# Reading a two-helix binder against peroxiredoxin, one mutant at a time

The target is a peroxiredoxin (alkyl hydroperoxide reductase subunit C) from Micrococcaceae, a member of a family of enzymes that break down peroxides. The binder is a 71-residue miniprotein.

Target sequence: MAETPALRDAHGTGWPWPPVAPGERAVWLVFLPGAFTPVCTGELEWLGALAEELAADGVGVRVVSCDAAPVLREVAERMRLPGACVMLSDFWPHGAAARACGLLDEATGRPRRVSVLLDADGAERARVAPSTPGGARTPQDHRDAVARLA

Starting design: SLEEIGERFERIMERLGEIVIRLYRRFRREAASSGSGSEEAVEAVDRIFLRIYEAMHRISYRFFRLYEALQ

Predicted starting complex, target first:
């Protein structure tokens, strides 16, 4: 059987799967190949603001990678991520959340750079990927997908 | 049990991660305070710790693949 995701935030606190908080109508799972890399740093620069914006619409943002919690804590502090932008560790069992979404690159053990929008029941409603290989996602593509939830 | 081994590995890697991050912060802070050439020194520290970070990922994933194969 596939391993059940066991997501922990940057402080080691466990989160449910899917990681929807009380009162949220949907959640973005923003997968990163590695939080401590240059492309991911560029995306993190706007993810904080996006998370605060979408929180007002009842949509959560969870940034998910296979990094251990201490690494995520360093990244969150360095990038000054707001509380609305929660980083979650998919470190152990390795990549279980990424696998559940079909997004773990099995050769490297790294999640693909894809965001997955789940509704409150855990059903997938949208995906956002970079338009070019090796490129970054955009905040507008995330906003546009949320606008389509109606 | 294999589950206990996995849990112990997770704890060990978290503790190692904490140590590596403490050293990274220390060396980065020292590099940033080195005066002339501090930008180059910080970049060098960042490059070294990125390589350590990538090595830890490879080790952890190889362990997980072994763990997974033994189930």
């Amino acid at each position: 059987m596939a391993e059940t995701p066991a997501l922990r935030d940057a402080h080691g606190t466990g989160w449910p799967w899917p990681p929807v908080a009380p009162g949220e109508r949907a959640v973005w799972l923003v997968f990163l190949p590695g939080a401590f890399t240059p492309v991911c740093t560029g995306e993190l620069e706007w993810l904080g603001a996006l998370a605060e914006e979408l929180a007002a619409d009842g949509v959560g943002v969870r940034v998910v990678s296979c990094d251990a919690a201490p690494v995520l804590r360093e990244v969150a502090e360095r990038m000054r991520l707001p509380g609305a932008c929660v980083m979650l560790s998919d470190f152990w069992p390795h990549g279980a959340a990424a696998r559940a979404c079909g997004l773990l690159d099995e050769a490297t053990g790294r999640p693909r750079r894809v965001s997955v929008l789940l509704d409150a029941d855990g059903a997938e409603r949208a995906r956002v990927a970079p338009s070019t290989p090796g490129g970054a996602r955009t905040p507008q593509d995330h906003r546009d997908a949320v606008a389509r939830l109606a | 049990s294999l589950e206990e081994i996995g849990e112990r590995f997770e704890r060990i890697m978290e503790r190692l991660g904490e140590i590596v991050i403490r050293l990274y912060r220390r060396f980065r802070r020292e590099a940033a305070s080195s005066g002339s050439g501090s930008e180059e020194a910080v970049e060098a520290v960042d490059r070294i710790f990125l390589r350590i970070y990538e090595a830890m990922h490879r080790i952890s994933y190889r362990f997980f693949r072994l763990y997974e194969a033994l189930q």

The starting design lays two helices against the target. On helix 1, F9, E10 and M13 sit near the target's F91 and W92, E18 sits by P70, and I21, Y24 and R25 continue along V71, E74 and R78. On helix 2, Y53 meets the target's F36, V71 and D67, H57 and Y61 reach the loop from E106 to R110, and F63, F64 and Y67 gather around W92. Near the end of the chain, E68 pairs with R99 and Q71 with E3.

Structures and outcomes alike are computed, not measured: each verdict on binding reflects how favorably a structure prediction model rates the interface. Whether any of these designs really binds is unknown.

## I12T, E54D and F64Y

Start with three substitutions together. I12T changes a helix 1 residue with no steady target contact, E54D shortens an acid near the target's R110, and F64Y adds a hydroxyl to a ring lying on W92, P93 and H94. Does predicted affinity change?

Hardly: the mutant scores level with the starting design, which remains the best design so far. D54 forms a salt bridge with R110 where E54 made only slight contact, and T12 is as idle as I12 was. Y64 keeps all three of F64's contacts, probably because tyrosine retains the aromatic ring.

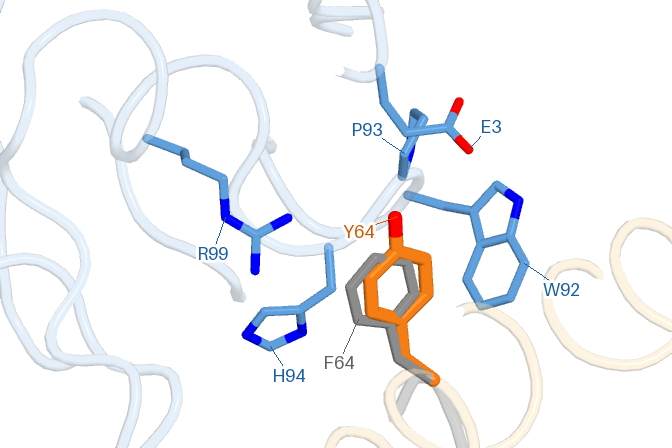
Close-up of F64Y, with the old side chain gray, the new one orange and the target's E3, W92, P93, H94 and R99 blue. The close-ups each come from a single predicted structure, whose polar contacts are dashed; the discussion ignores those that don't recur across predictions.

## Y24Q and Y53H

Two tyrosines now change, one on each helix. Y24 lies against the target's F36, E74 and R78. Y53 touches F36, D67 and V71, and hydrogen-bonds to D67 and to the backbone of A35. What do glutamine and histidine do in their places?

The mutant ranks about even with the best design so far, so neither substitution is kept. Q24 only grazes F36 and R78, while H53 holds F36 and V71 but loses both hydrogen bonds. I21 gains contact with F36 and E18 a salt bridge with R73, which may offset part of the loss.

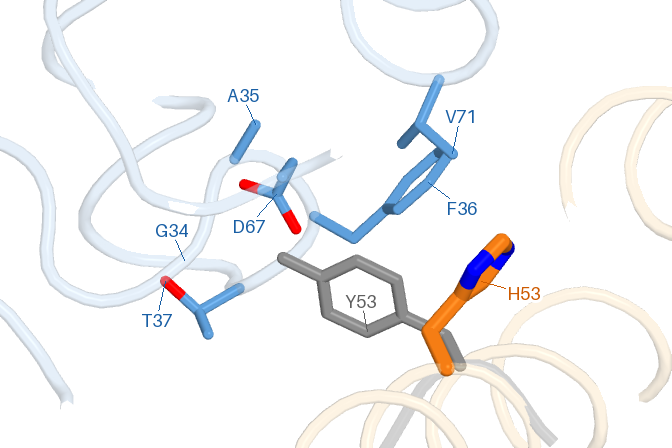
Close-up of Y53H beside the target's G34, A35, F36, T37, D67 and V71.

## L50K and Y61A

Both substitutions are on helix 2. L50 brushes the target's F36. Y61 lies against H94, E106, T108 and G109 and hydrogen-bonds to the backbone of E106. How does the mutant fare with lysine at 50 and alanine at 61?

It is predicted to destabilize the complex by a large margin, and the starting design stays in place. A61 touches only H94, and K50 shifts to T37. Alanine is probably too small to span the contacts Y61 made, and it has no polar group to replace the lost hydrogen bond. Y53 also loses its hydrogen bonds, and the pair is untested apart, so the blame can't be assigned to one substitution.

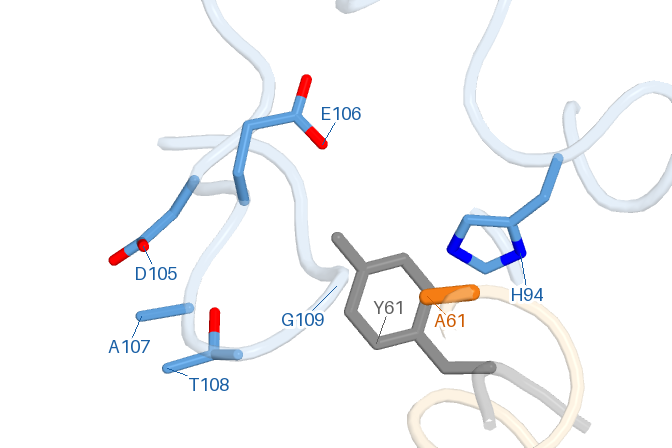
Close-up of Y61A beside the target's H94, D105, E106, A107, T108 and G109.

## F9D and R65P

F9, on helix 1, rests on the target's W92. R65, on helix 2, hydrogen-bonds to the backbone of E106. What follows from an acid at 9 and a proline at 65?

Predicted affinity decreases sharply, and the best design so far is unchanged. The model no longer places either new residue with confidence, so there are no new contacts to read. One likely factor is that proline fits poorly inside a helix, though F9D also swaps an aromatic ring for a charge, and the two effects can't be separated.

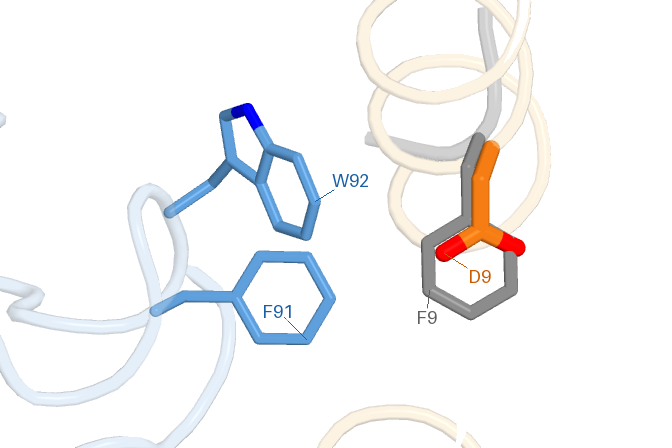
Close-up of F9D beside the target's F91 and W92.

## I21D, R25M and R28H

These three lie along helix 1. I21 touches the target's V71 and E74, R25 forms salt bridges with E74 and E77, and R28 sits close to R78, a like charge. Does the exchange help or hurt?

The mutant ranks lower, and the starting design is retained. D21 faces E74, acid against acid, and M25 still touches E74 but can't form a salt bridge. H28 removes the like-charge neighbor of R78, yet makes no steady contact of its own. Placing negative charge beside E74 while removing positive charge is a plausible cause, although Y53 loses contacts too.

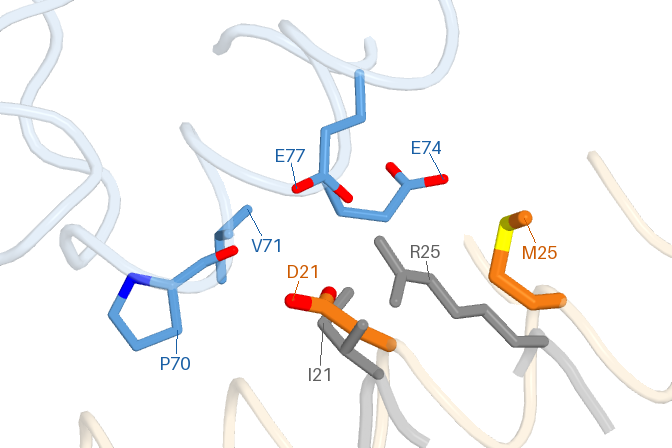
Close-up of I21D and R25M beside the target's P70, V71, E74 and E77.

## E10Q and E18D

E10 forms a salt bridge with the target's R8 and lies on F91 and W92, while E18 rests on P70. If E10 loses its charge and E18 is shortened but stays acidic, where does the mutant rank?

About level with the best design so far, which carries on unaltered. Q10 keeps F91 and W92 but gives up the salt bridge; D18 keeps P70 and gains one with R73. A charge pair lost and another gained may roughly balance.

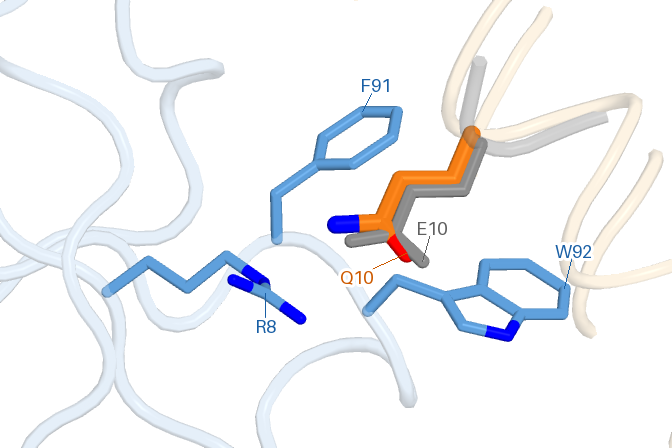
Close-up of E10Q beside the target's R8, F91 and W92.

## I21L, F64N and E68D

I21L trades one nonpolar side chain for another near the target's E74. F64N replaces the ring on W92, P93 and H94, and E68D shortens the acid that pairs with R99. What is the combined effect?

The mutant scores far below the best design so far and is set aside. L21 touches P70 and E74 but not V71. N64 keeps W92 and H94 but loses P93, and D68 gives up R99 and ends near E3, another acid. A small polar side chain is probably a poor stand-in for an aromatic ring here, but no single substitution is isolated.

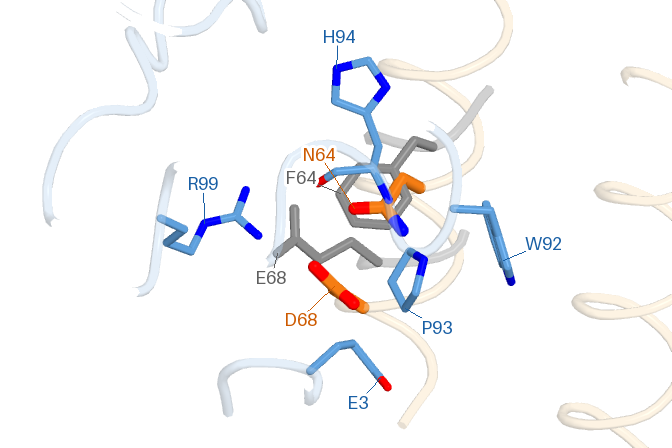
Close-up of F64N and E68D beside the target's E3, W92, P93, H94 and R99.

## Y24G, F64Y and Y67S

Glycine replaces Y24, which lies on the target's F36, E74 and R78. Tyrosine replaces F64, and serine replaces Y67, another ring on W92. Does the mutant hold its rank?

No, it is predicted to destabilize the complex, and the starting design still leads. G24 and S67 make no steady target contact, whereas Y64 keeps all of F64's. The likeliest reason is the loss of two large side chains from the interface, though Y53's contacts weaken as well.

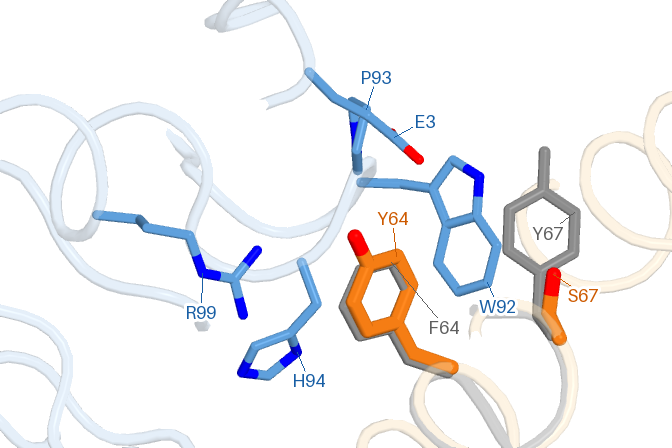
Close-up of F64Y and Y67S beside the target's E3, W92, P93, H94 and R99.

## Y24E, Y53H and E68K

Here Y24 becomes an acid near the target's R78, Y53 becomes histidine again, and E68, partner of R99, reverses its charge. Which way does predicted affinity move?

Neither way, to any real degree, and the starting design is kept. E24 pairs with R78, and K68 drops R99 for a salt bridge with E3. H53 again keeps F36 and V71 without the hydrogen bonds. New charge pairs probably make up for some of what is lost.

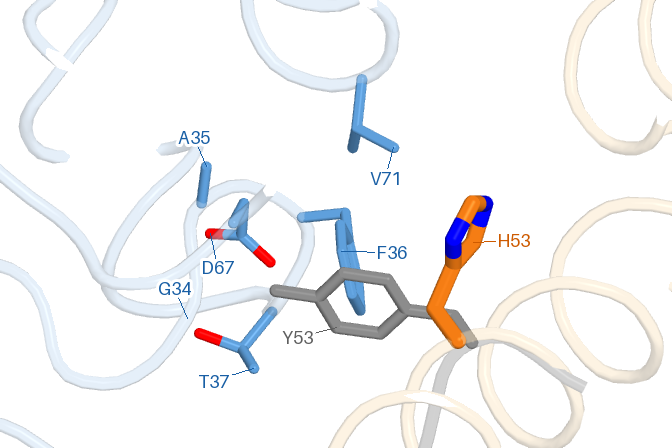
Close-up of Y53H beside the target's G34, A35, F36, T37, D67 and V71.

## E18D and Y53L

E18D returns, this time with leucine at 53 in place of the tyrosine that meets the target's F36, V71, D67 and the backbone of A35. How does this pair score?

It ranks higher, and both substitutions are carried forward in a new best design so far. D18 keeps P70 and pairs with R73. L53 gives up both hydrogen bonds and D67 but keeps F36 and V71, and F49 now touches F36 too. A nonpolar side chain plausibly suits F36 and V71, but the gain belongs to the pair.

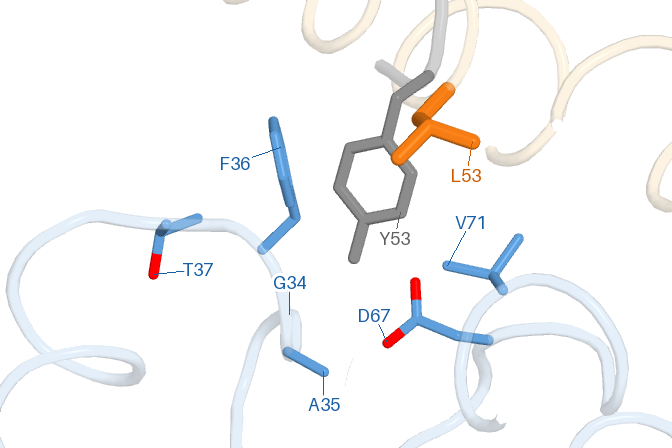
Close-up of Y53L beside the target's G34, A35, F36, T37, D67 and V71.

## E14L and Q71L

Working from the design with D18 and L53, two polar residues become leucine. E14 lies on the target's P70, and Q71 hydrogen-bonds to E3. Does the added nonpolar surface matter?

Not noticeably: the mutant scores about the same, and neither leucine is kept. L14 moves from P70 to A68, while L71 still touches E3 but without a hydrogen bond. The contacts are exchanged more than increased, which fits the flat result.

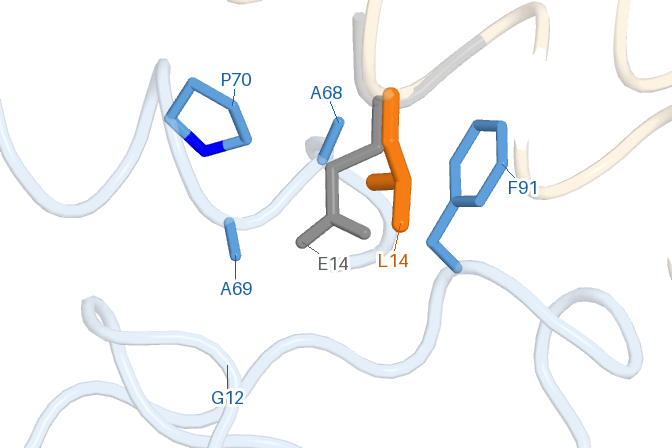
Close-up of E14L beside the target's G12, A68, A69, P70 and F91.

## E10W, Y24P and F49Y

Tryptophan replaces E10, which pairs with the target's R8 and touches W92. Proline replaces Y24 within helix 1, and tyrosine replaces F49 on F36. What becomes of the predicted complex?

It is strongly destabilized, and the best design so far stands. W10 touches R8, F91 and W92, and Y49 holds F36, so neither looks poor by contacts alone. P24 loses F36, E74 and R78, and R25 loses its packing on E74. Proline's tendency to disrupt a helix is a reasonable suspect, not a proven one.

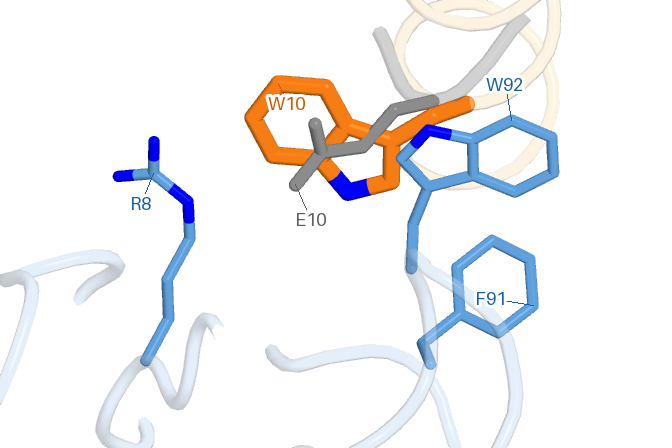
Close-up of E10W beside the target's R8, F91 and W92.

## G6I, H57Y and Y67M

G6 barely meets the target's W92, H57 touches G109 and R110 and hydrogen-bonds to the backbone of T108, and Y67 lies on W92. Do isoleucine, tyrosine and methionine improve on them?

Predicted affinity falls steeply, so all three are dropped. I6 gains W92, and Y57 reaches C66, H94, G109 and R110, with a hydrogen bond to the backbone of G109. Against that, M67 loses W92, E10 loses R8 and Q71 loses E3. These contacts don't clearly account for so large a drop.

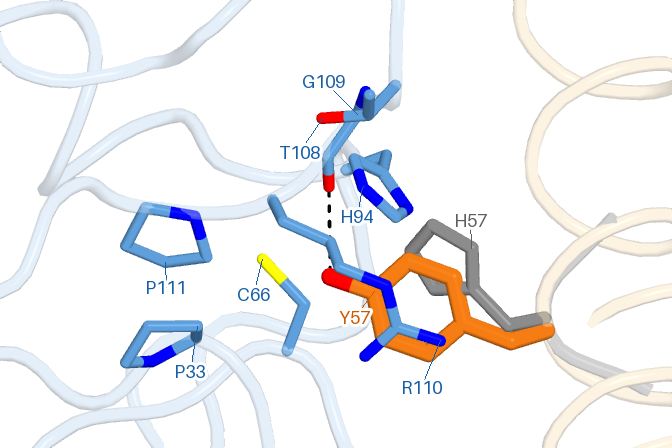
Close-up of H57Y beside the target's P33, C66, H94, T108, G109, R110 and P111.

## E14L, F64Y and E68R

Two familiar substitutions, E14L and F64Y, join E68R, which places a positive charge near the target's R99. Does the mutant move up or down?

It stays about level, and the design with D18 and L53 remains in front. L14 again trades P70 for A68. Y64 keeps its three contacts and adds a hydrogen bond to E3. R68 sits near the like-charged R99 but touches E3 and hydrogen-bonds to the backbone of M1, which may compensate.

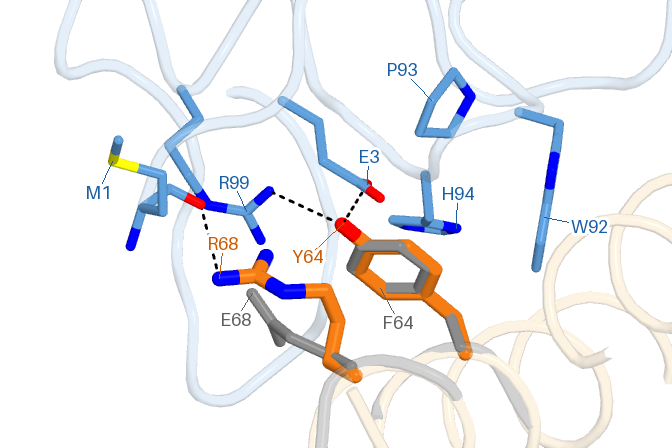
Close-up of F64Y and E68R beside the target's M1, E3, W92, P93, H94 and R99.

## G17A, I21V and R25Q

All three lie on helix 1. G17 barely meets the target's P70, I21 touches P70, V71 and E74, and R25 forms salt bridges with E74 and E77. What do alanine, valine and glutamine bring?

The mutant is predicted to stabilize the complex, and all three join D18 and L53 in the best design so far. A17 now rests on P70, V21 keeps every contact of I21, and Q25 exchanges the salt bridges for a hydrogen bond to E74. The small nonpolar gain at P70 may help, but the three are not tested apart.

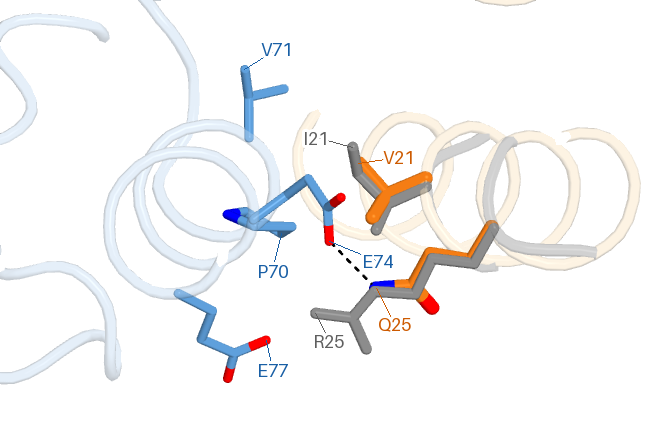
Close-up of I21V and R25Q beside the target's P70, V71, E74 and E77.

## E10T, D18M and F63Y

E10 pairs with the target's R8 and lies on F91 and W92, D18 rests on P70, and F63 rests on W92. Do threonine, methionine and tyrosine shift the ranking?

Barely, if at all, and none is adopted. T10 keeps only F91, while M18 and Y63 hold the same contacts as before. F9 gains F91 as V21 loses P70, so small changes probably offset each other.

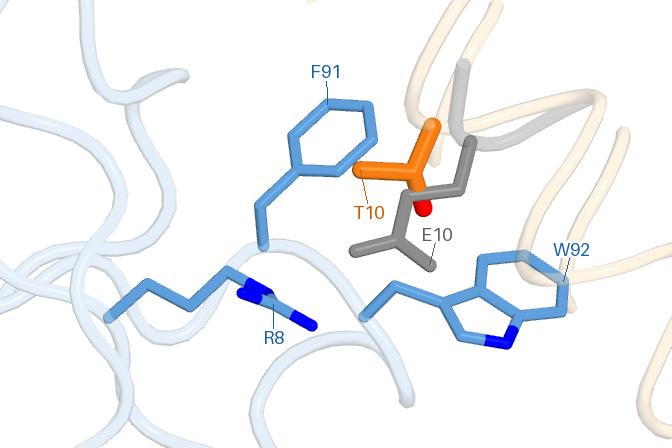
Close-up of E10T beside the target's R8, F91 and W92.

## The design that ranks highest

The overall best carries G17A, E18D, I21V, R25Q and Y53L, and its predicted affinity is higher than that of the starting design.

Final design: SLEEIGERFERIMERLADIVVRLYQRFRREAASSGSGSEEAVEAVDRIFLRILEAMHRISYRFFRLYEALQ

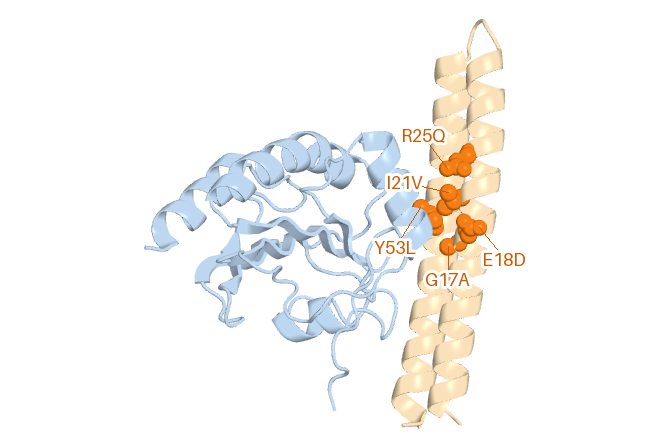
The whole final complex, target pale blue and binder pale orange, with the side chains that differ from the start as orange spheres.

## What this target wants from a binder

The predictions favor aromatic side chains around the target's W92. F9, F63, F64 and Y67 all lie there, and tyrosine serves about as well as phenylalanine at 64 and apparently at 63. Mutants with an acid at 9, asparagine at 64, or serine or methionine at 67 all rank lower, always alongside other substitutions.

Along the target's F36, P70 and V71, nonpolar side chains look suitable: L53, V21 and A17 all appear in the best design. Histidine at 53 is tolerated. Near E74, Q25 offers a hydrogen bond, while an acid at 21 is best avoided. Leucine at 21 appears only in a mutant that does badly, so it remains an open question.

At the loop from E106 to R110, the predictions favor keeping Y61, large and able to hydrogen-bond, and H57 beside it, though each is tested only in company.

The edges are more forgiving. Positions 10, 14, 68 and 71 accept several changes with little effect, so the salt bridges to R8 and R99 do not seem essential. Position 24 accepts glutamine or glutamate, but glycine and proline there appear only in mutants that rank lower. Proline within either helix is a risk worth avoiding.